A nanobody against a VOC domain-containing protein

The target is a VOC domain-containing protein from Actinomycetes.

Target sequence: MTPLNLIVLYVADIDSSRNFYAALGLPFTQEKHGAGPIHYSTELPGGAVLELYPRGGSASSRARLGFTVTDLPAAIAALQEVTPGALLRAPADLAYGHVAVVKDPDGNKIELVAA

Starting nanobody, numbered sequentially along the chain: QVQLAESGGGLVQPGGSLRLSCSASGGDLDILEMGWYRQAPGKQRELVASITFRGKPYTNYADSVKGRFTISRDNVEKRVYLEMNNLKPEDTAVYYCNAFDDEGEYWGQGTQVTVSS

Computed backbone of the complex, before any changes:
Amino acid sequence: MTPLNLIVLYVADIDSSRNFYAALGLPFTQEKHGAGPIHYSTELPGGAVLELYPRGGSASSRARLGFTVTDLPAAIAALQEVTPGALLRAPADLAYGHVAVVKDPDGNKIELVAA
Amino acid sequence: QVQLAESGGGLVQPGGSLRLSCSASGGDLDILEMGWYRQAPGKQRELVASITFRGKPYTNYADSVKGRFTISRDNVEKRVYLEMNNLKPEDTAVYYCNAFDDEGEYWGQGTQVTVSS
Repeated sequence: MTPLNLIVLYVADIDSSRNFYAALGLPFTQEKHGAGPIHYSTELPGGAVLELYPRGGSASSRARLGFTVTDLPAAIAALQEVTPGALLRAPADLAYGHVAVVKDPDGNKIELVAA
Repeated sequence: QVQLAESGGGLVQPGGSLRLSCSASGGDLDILEMGWYRQAPGKQRELVASITFRGKPYTNYADSVKGRFTISRDNVEKRVYLEMNNLKPEDTAVYYCNAFDDEGEYWGQGTQVTVSS
């Protein structure tokens, strides 16, 4: 058994990214480890940690993440409030559920599946 | 932007088999799901089968085709296949390829399947 325990996204603006992911209900804590940069951390359901680090002059992380949400319209509305234009694909019924696609502030595509 | 090309339709006798193929091209798209709908004369278009393109494949089948039709995919070539076995006259219809990507929904022009003696 090899559970995923850590995901780090290097992002252009950690505050913008924190606001985006927090709109899904994720409680972030600001952290700093030694001489390293200020970053945000949250523990996902299941125990994995998601961290948001400044990318500096490097390219932002490229990832596709999926989240199950209890109220898909409410999640979309909350995300668009903090990140205008986040909705890329309006909800549709696919074989595995009711699904929308949004973009985080760095352009990563995020899949939202209704619970 | 995305274009769907269907092939494999035709005339077959009851009990026969056909294999439909559909490929997606155009754009730099992330396909979420592809599938097949059909429309018989005087009837509404109905889902036949669908398959997801990310992670573990999830499939959905109309009750009327379960056990006779099998949908499968090729993620690399962005293709979907429908193996149709034990065909019946009520399967006669125009079959339309359907696809979803992150930005929209797309339809092919349709391919005729006719099951007749």

Nothing here was measured; every structure and every effect on binding is a computed prediction.

The first variant carries Asp102Lys in the binder's CDR3, and it seems from the prediction to bind less strongly than the starting design. The replacement turns a short acidic side chain into a long basic one. Neither design settles into a reliable position on the target, so the loss cannot be traced to a contact.

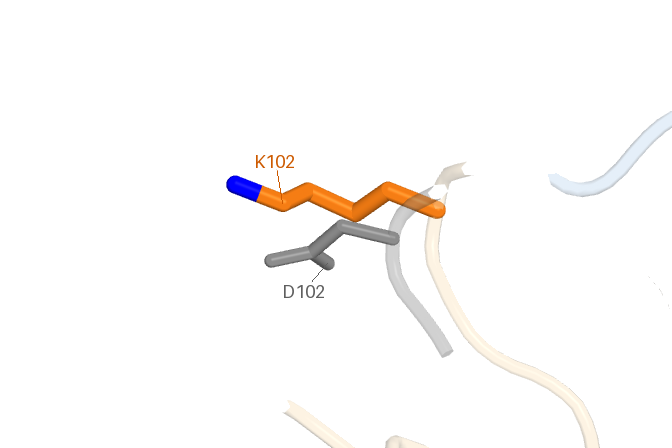
Asp102Lys, with the old binder laid onto the new pose and no target residue near enough to draw; close-ups show the old side chain in gray, the new in orange and target residues in blue. Here and below, any dashes link polar atoms that lie close in one sampled model; only those that persist from model to model count as bonds in the text.

Following Phe100Pro, also in CDR3, the binder is expected to hold the target less tightly than the starting design. Proline removes an aromatic ring and restricts the backbone, either of which could matter in a binding loop. The placement is again too uncertain to supply an explanation.

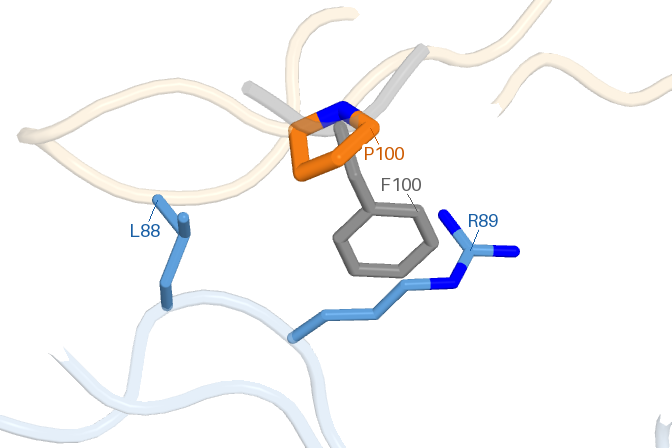
Phe100Pro, with the old binder laid onto the new pose, near target Leu88 and Arg89.

The model estimates that Asp102His diminishes binding. Histidine, like lysine, removes the negative charge at this position, which hints that the acid is useful. With no dependable binding geometry before or after, this remains a conjecture, and the starting design stays.

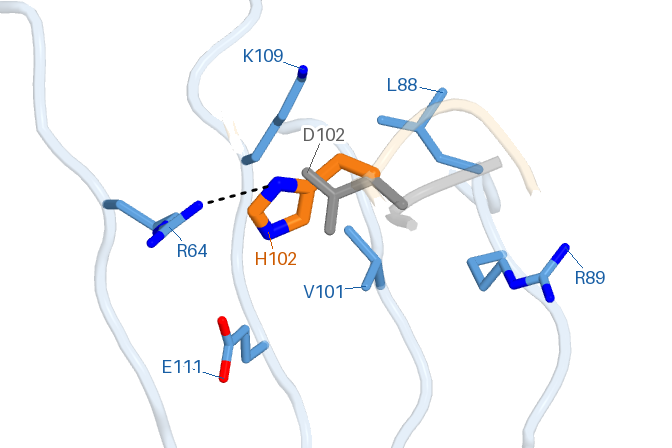
Asp102His among target residues including Arg64, Val101, Lys109 and Glu111.

The binder is next changed by Glu103Tyr in CDR3, and the predicted result is enhanced binding. Where the complex had been ill defined, Tyr103 now rests against the target's Leu88 and Lys109 and forms a hydrogen bond with the lysine. Tyrosine suits such a mixed surface, since its ring can cover leucine and the hydrocarbon stem of lysine while it retains the capacity for polar bonding. This variant becomes the best design so far.

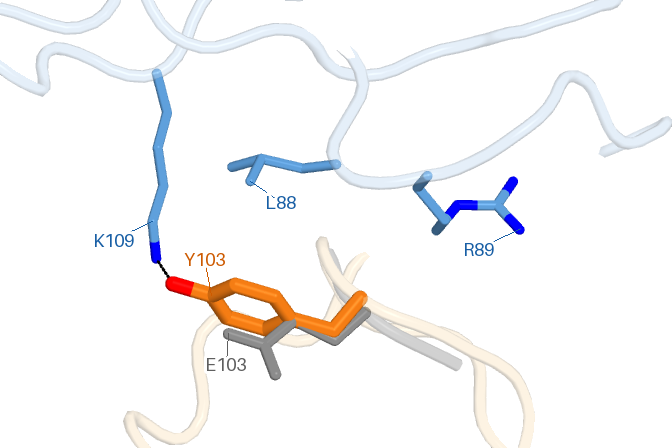
Glu103Tyr beside target Leu88, Arg89 and Lys109.

Tyr58Val in CDR2 and Asp101Ser in CDR3, made together, produce tighter predicted binding than the best design so far. Val58 lies against the target's Ala95 and Tyr96, as the larger tyrosine did, and Ser101 preserves the backbone hydrogen bond to target Arg89. The binder's Thr52 loses its contact with Ala95. These contacts do not account for the gain, and neither replacement can be credited alone. Both are carried forward.

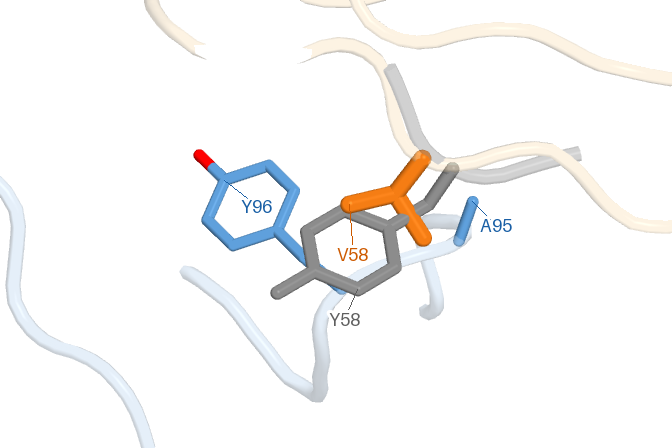
Tyr58Val beside target Ala95 and Tyr96.

In the computational screen, Glu33Asn in CDR1 is predicted to weaken binding greatly. Glu33 lies along the target's Leu94 and Ala95 and accepts a hydrogen bond from the Ala95 backbone. With the shorter, neutral asparagine, the binder no longer has a well-defined position. The glutamate appears to help anchor the complex, and it is retained.

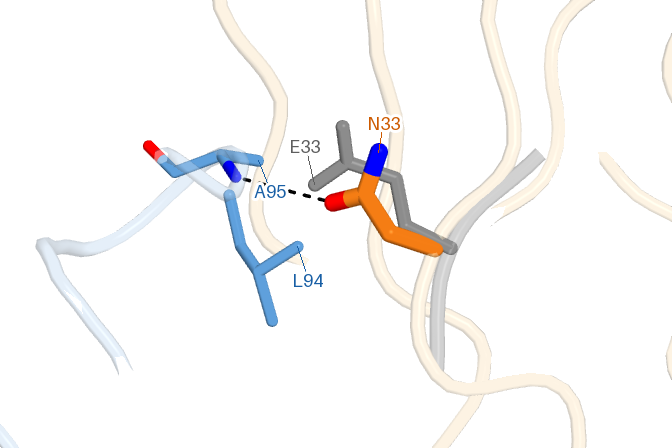
Glu33Asn beside target Leu94 and Ala95.

It seems that the Thr52Ser variant, altered in CDR2, binds more strongly in the model than the best design so far. Both side chains touch the target's Tyr96, so no new contact explains the improvement. Serine keeps the hydroxyl and sheds a methyl group, which may allow an easier fit beside the aromatic ring. Ser52 is adopted.

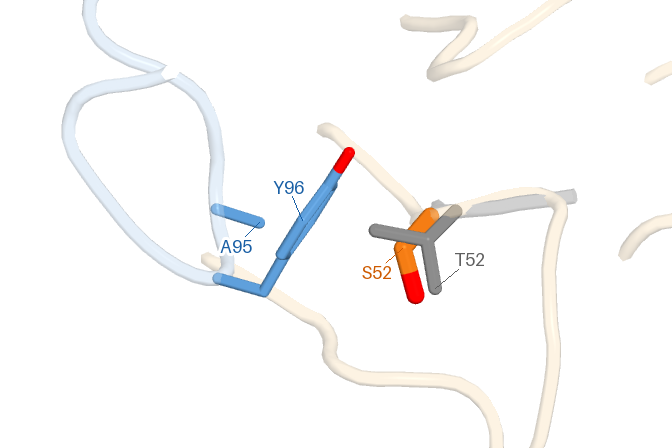
Thr52Ser beside target Ala95 and Tyr96.

Following Glu33Asn, now made with Ser52 in place, the binder is expected to bind less tightly. This time the complex remains defined. Asn33 keeps the contact with target Leu94 and the hydrogen bond to the Ala95 backbone, but neither it nor the binder's Val58 packs against Ala95 any longer. A new salt bridge from binder Arg54 to target Glu111 does not make up the difference. The extra length of glutamate probably lets it bond and pack at once.

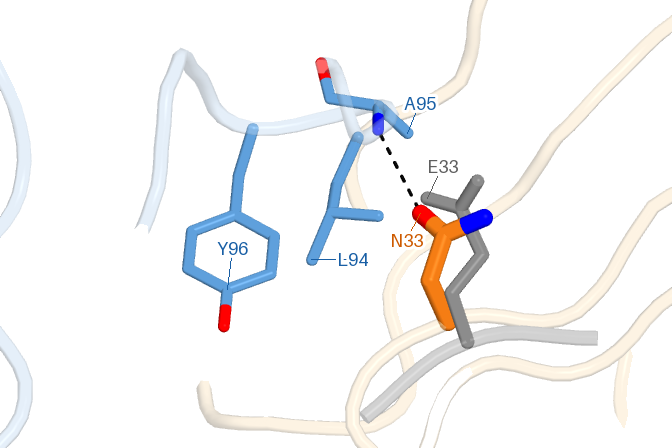
Glu33Asn beside target Leu94, Ala95 and Tyr96.

The model estimates that Phe100His boosts binding. Phenylalanine makes only packing contacts, with the target's Arg89, Ala92 and Leu94. Histidine gives up Ala92, stays against the other two and adds a hydrogen bond to Arg89. A flat ring with a nitrogen able to accept a hydrogen bond plausibly suits a site bordered by both leucine and arginine. His100 joins the best design so far.

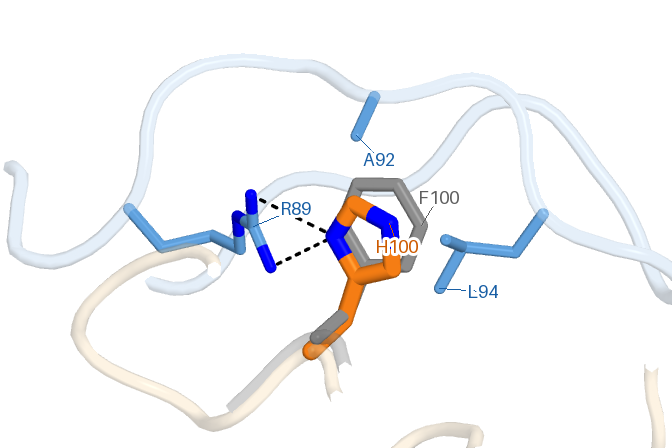
Phe100His beside target Arg89, Ala92 and Leu94.

When the binder is changed by Ser52Val, the computed consequence is impaired binding. Valine keeps the contact with target Tyr96 and also reaches Ala95, yet the added contact brings no net benefit. Like the original threonine, it branches at the beta carbon, and that bulk close to the backbone may be awkward here.

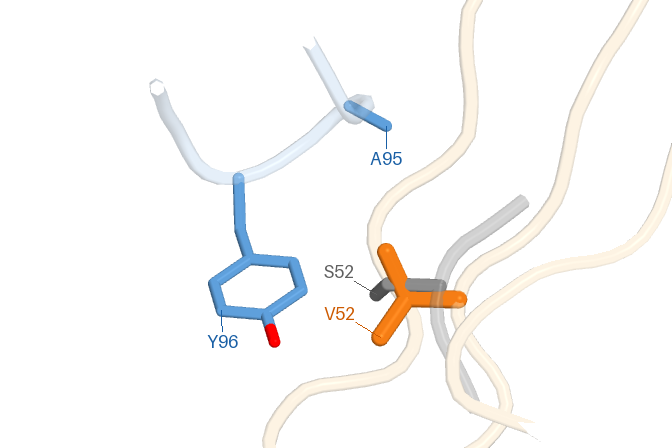
Ser52Val beside target Ala95 and Tyr96.

Ser52Thr, which restores the starting residue, produces looser predicted binding than the best design so far. The contact with target Tyr96 is again common to both side chains. Because threonine has a hydroxyl and still falls short, the feature it shares with valine, a larger and branched shape, is the likelier drawback. Ser52 stays.

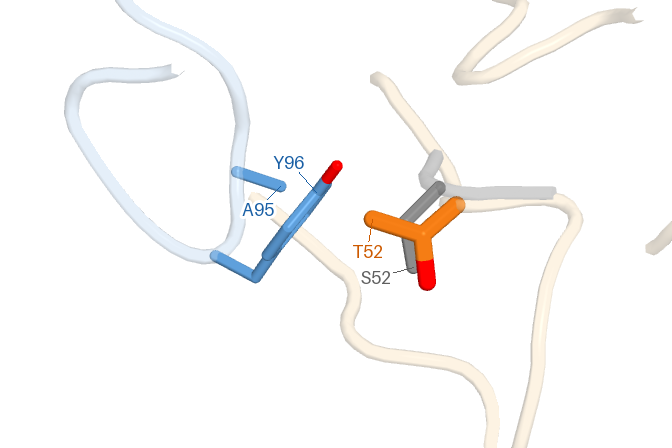
Ser52Thr beside target Ala95 and Tyr96.

In the screen, Glu33Ile is predicted to weaken binding by a wide margin. Isoleucine covers the target's Leu94 and Ala95 and touches Tyr96 as well, but its side chain cannot accept the hydrogen bond from the Ala95 backbone. Binder Val58 also loses touch with Ala95. Covering a backbone NH without giving it a partner is generally costly, which may be why hydrophobic contact is a poor substitute here.

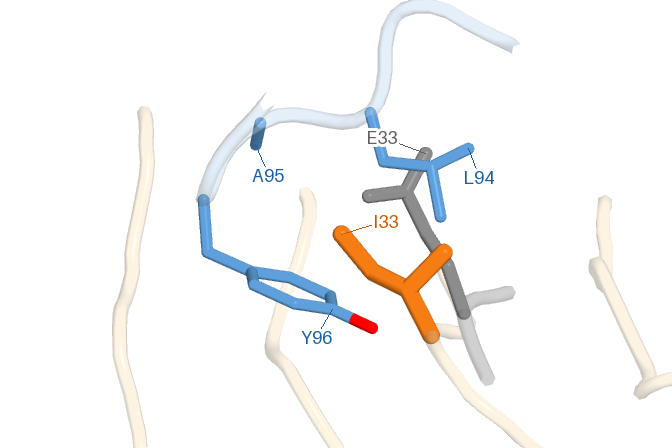
Glu33Ile beside target Leu94, Ala95 and Tyr96.

The Asp102Asn variant appears, by prediction, to bind far less strongly than the best design so far. Asp102 forms salt bridges with the target's Arg64 and Lys109 while resting against Val101 and Lys109. Asparagine has nearly the same shape and keeps the packing, but a hydrogen bond to Arg64 is all that replaces the ion pairs. Asp28 and Asp30 in the binder's CDR1 lose their salt bridges to Lys109 too. So large an effect from so similar a side chain points to the negative charge, in keeping with the earlier lysine and histidine variants.

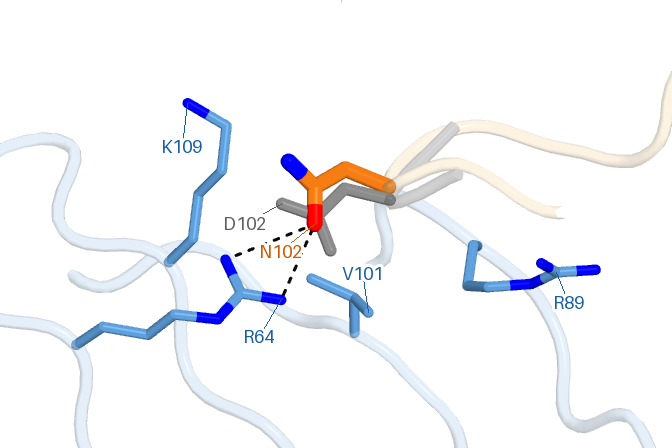
Asp102Asn among target Arg64, Arg89, Val101 and Lys109.

Following Gly104Ser in CDR3, the binder is expected to grip the target less tightly. Both residues form a backbone hydrogen bond to target Arg89, and the contacts reveal no cause for the decline. Glycine tolerates backbone angles and tight spaces that other residues do not, and the loop may rely on that freedom.

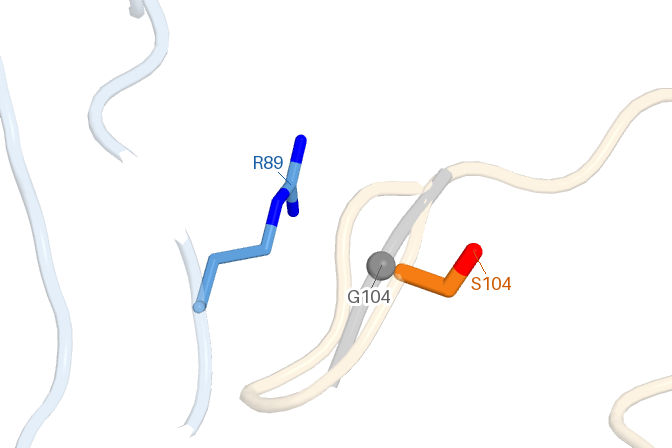
Gly104Ser beside target Arg89.

The model estimates that Glu33Phe diminishes binding sharply. The ring leaves the target's Leu94 and Ala95 for Tyr96, His98 and Val99, the backbone hydrogen bond disappears, and the binder shifts on the target. Binder Leu32 moves from target Leu94 to Val101, and His100 picks up target Ala92. The salt bridge from binder Asp28 to target Lys109 is lost, as is the contact of Ser52 with target Tyr96. A bulky nonpolar residue here seems to disturb the alignment of the wider interface.

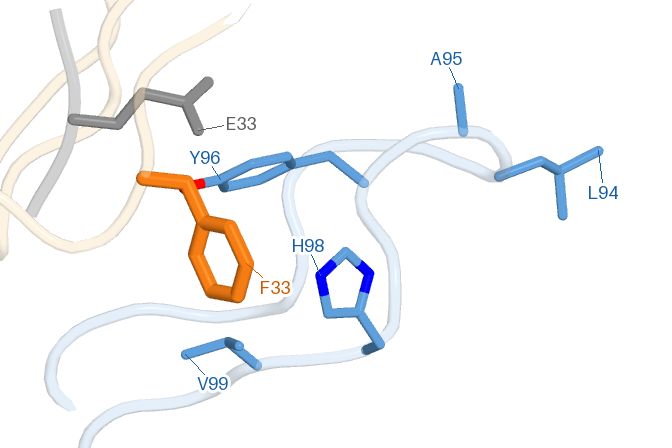
Glu33Phe among target Leu94, Ala95, Tyr96, His98 and Val99.

The binder is changed again by Glu33Asn, now with His100 present, and the prediction is an impairment. As before, Asn33 keeps target Leu94 and the backbone hydrogen bond, both it and Val58 lose their packing on target Ala95, and binder Arg54 pairs with target Glu111. The altered CDR3 evidently does not relieve the preference for glutamate.

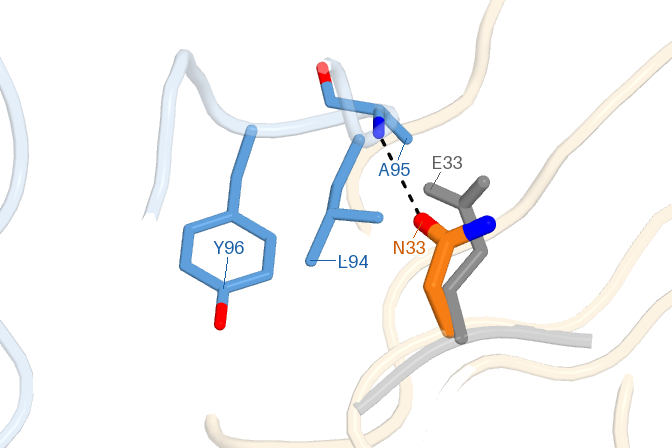
Glu33Asn in the His100 binder, beside target Leu94, Ala95 and Tyr96.

Glu33Asp, compared with the best design so far, produces looser computed binding. Aspartate keeps the charge but is one methylene shorter, and it behaves much like asparagine. The hydrogen bond and the contact with target Leu94 survive, the Arg54 salt bridge to target Glu111 appears, and positions 33 and 58 both stop packing on target Ala95. Binder Tyr103 also ceases to pack against target Lys109. Charge alone is therefore insufficient, and reach appears to matter.

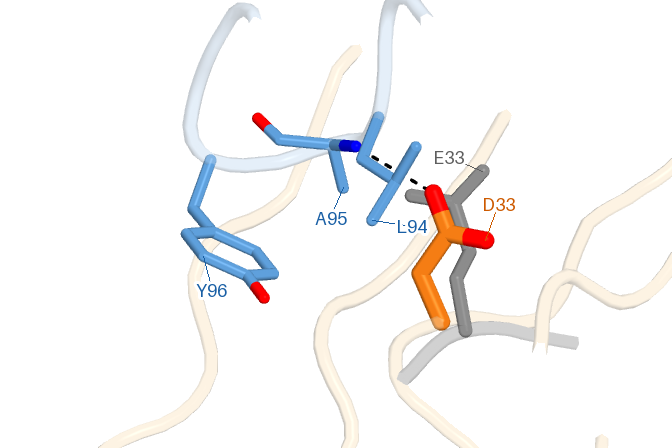
Glu33Asp beside target Leu94, Ala95 and Tyr96.

In the screen, Glu105Trp in CDR3 is predicted to weaken binding. Glutamate only grazes the target's Arg89, and the much larger tryptophan does no more. The contacts leave the loss unexplained, although giving up an acid near an arginine may contribute. Glu105 is retained.

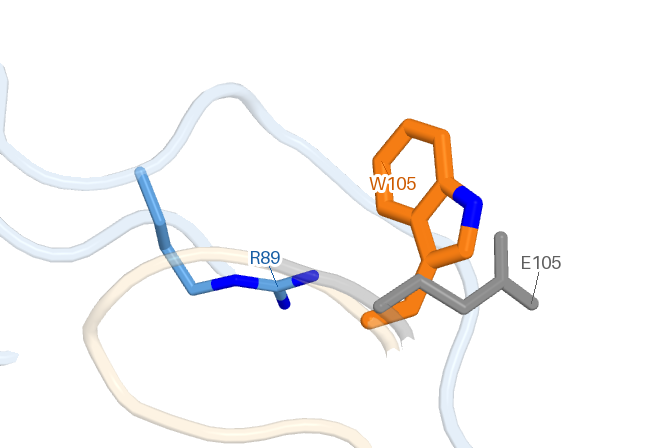
Glu105Trp near target Arg89.

The best design overall carries Thr52Ser, Tyr58Val, Phe100His, Asp101Ser and Glu103Tyr. It is predicted to bind far better than the starting nanobody, and its interface is modelled with confidence.

Final sequence: QVQLAESGGGLVQPGGSLRLSCSASGGDLDILEMGWYRQAPGKQRELVASISFRGKPVTNYADSVKGRFTISRDNVEKRVYLEMNNLKPEDTAVYYCNAHSDYGEYWGQGTQVTVSS

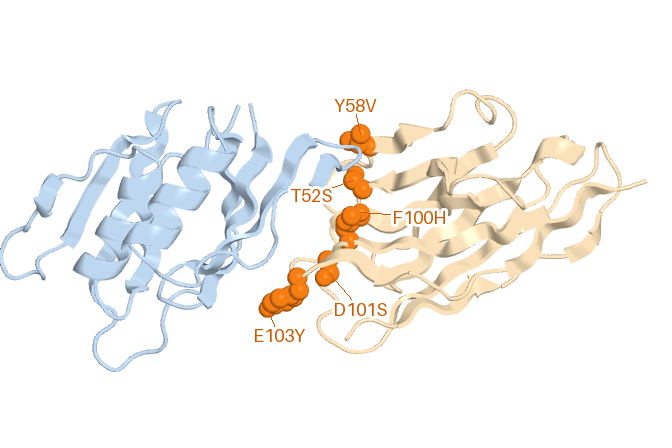
The final complex, with the target in pale blue, the binder in pale orange and the side chains that differ from the start as orange spheres.

At the target's basic patch, the predictions favor negative charge. Binder Asp102 bridges Arg64 and Lys109, while Asp28 and Asp30 also pair with Lys109. Around target Leu88, Arg89 and Lys109 they favor rings that both pack and hydrogen-bond, namely the binder's His100 and Tyr103. Binder positions 101 and 104 hold Arg89 through their backbones, with glycine preferred to serine at 104.

Along target Leu94, Ala95 and Tyr96, the predictions favor glutamate at binder position 33, apparently because it is long enough to pack while bonding to the Ala95 backbone. A small, unbranched serine suits position 52. Binder Leu32 and Val58 supply nonpolar contact, although valine was tested only together with Ser101.

The computed results argue against removing the charge at binder position 102, shortening residue 33 or making it nonpolar, branching at 52, proline at 100 and tryptophan at 105. On this target, an added hydrophobic contact or salt bridge is no assurance of better predicted binding when it comes at the expense of the existing fit.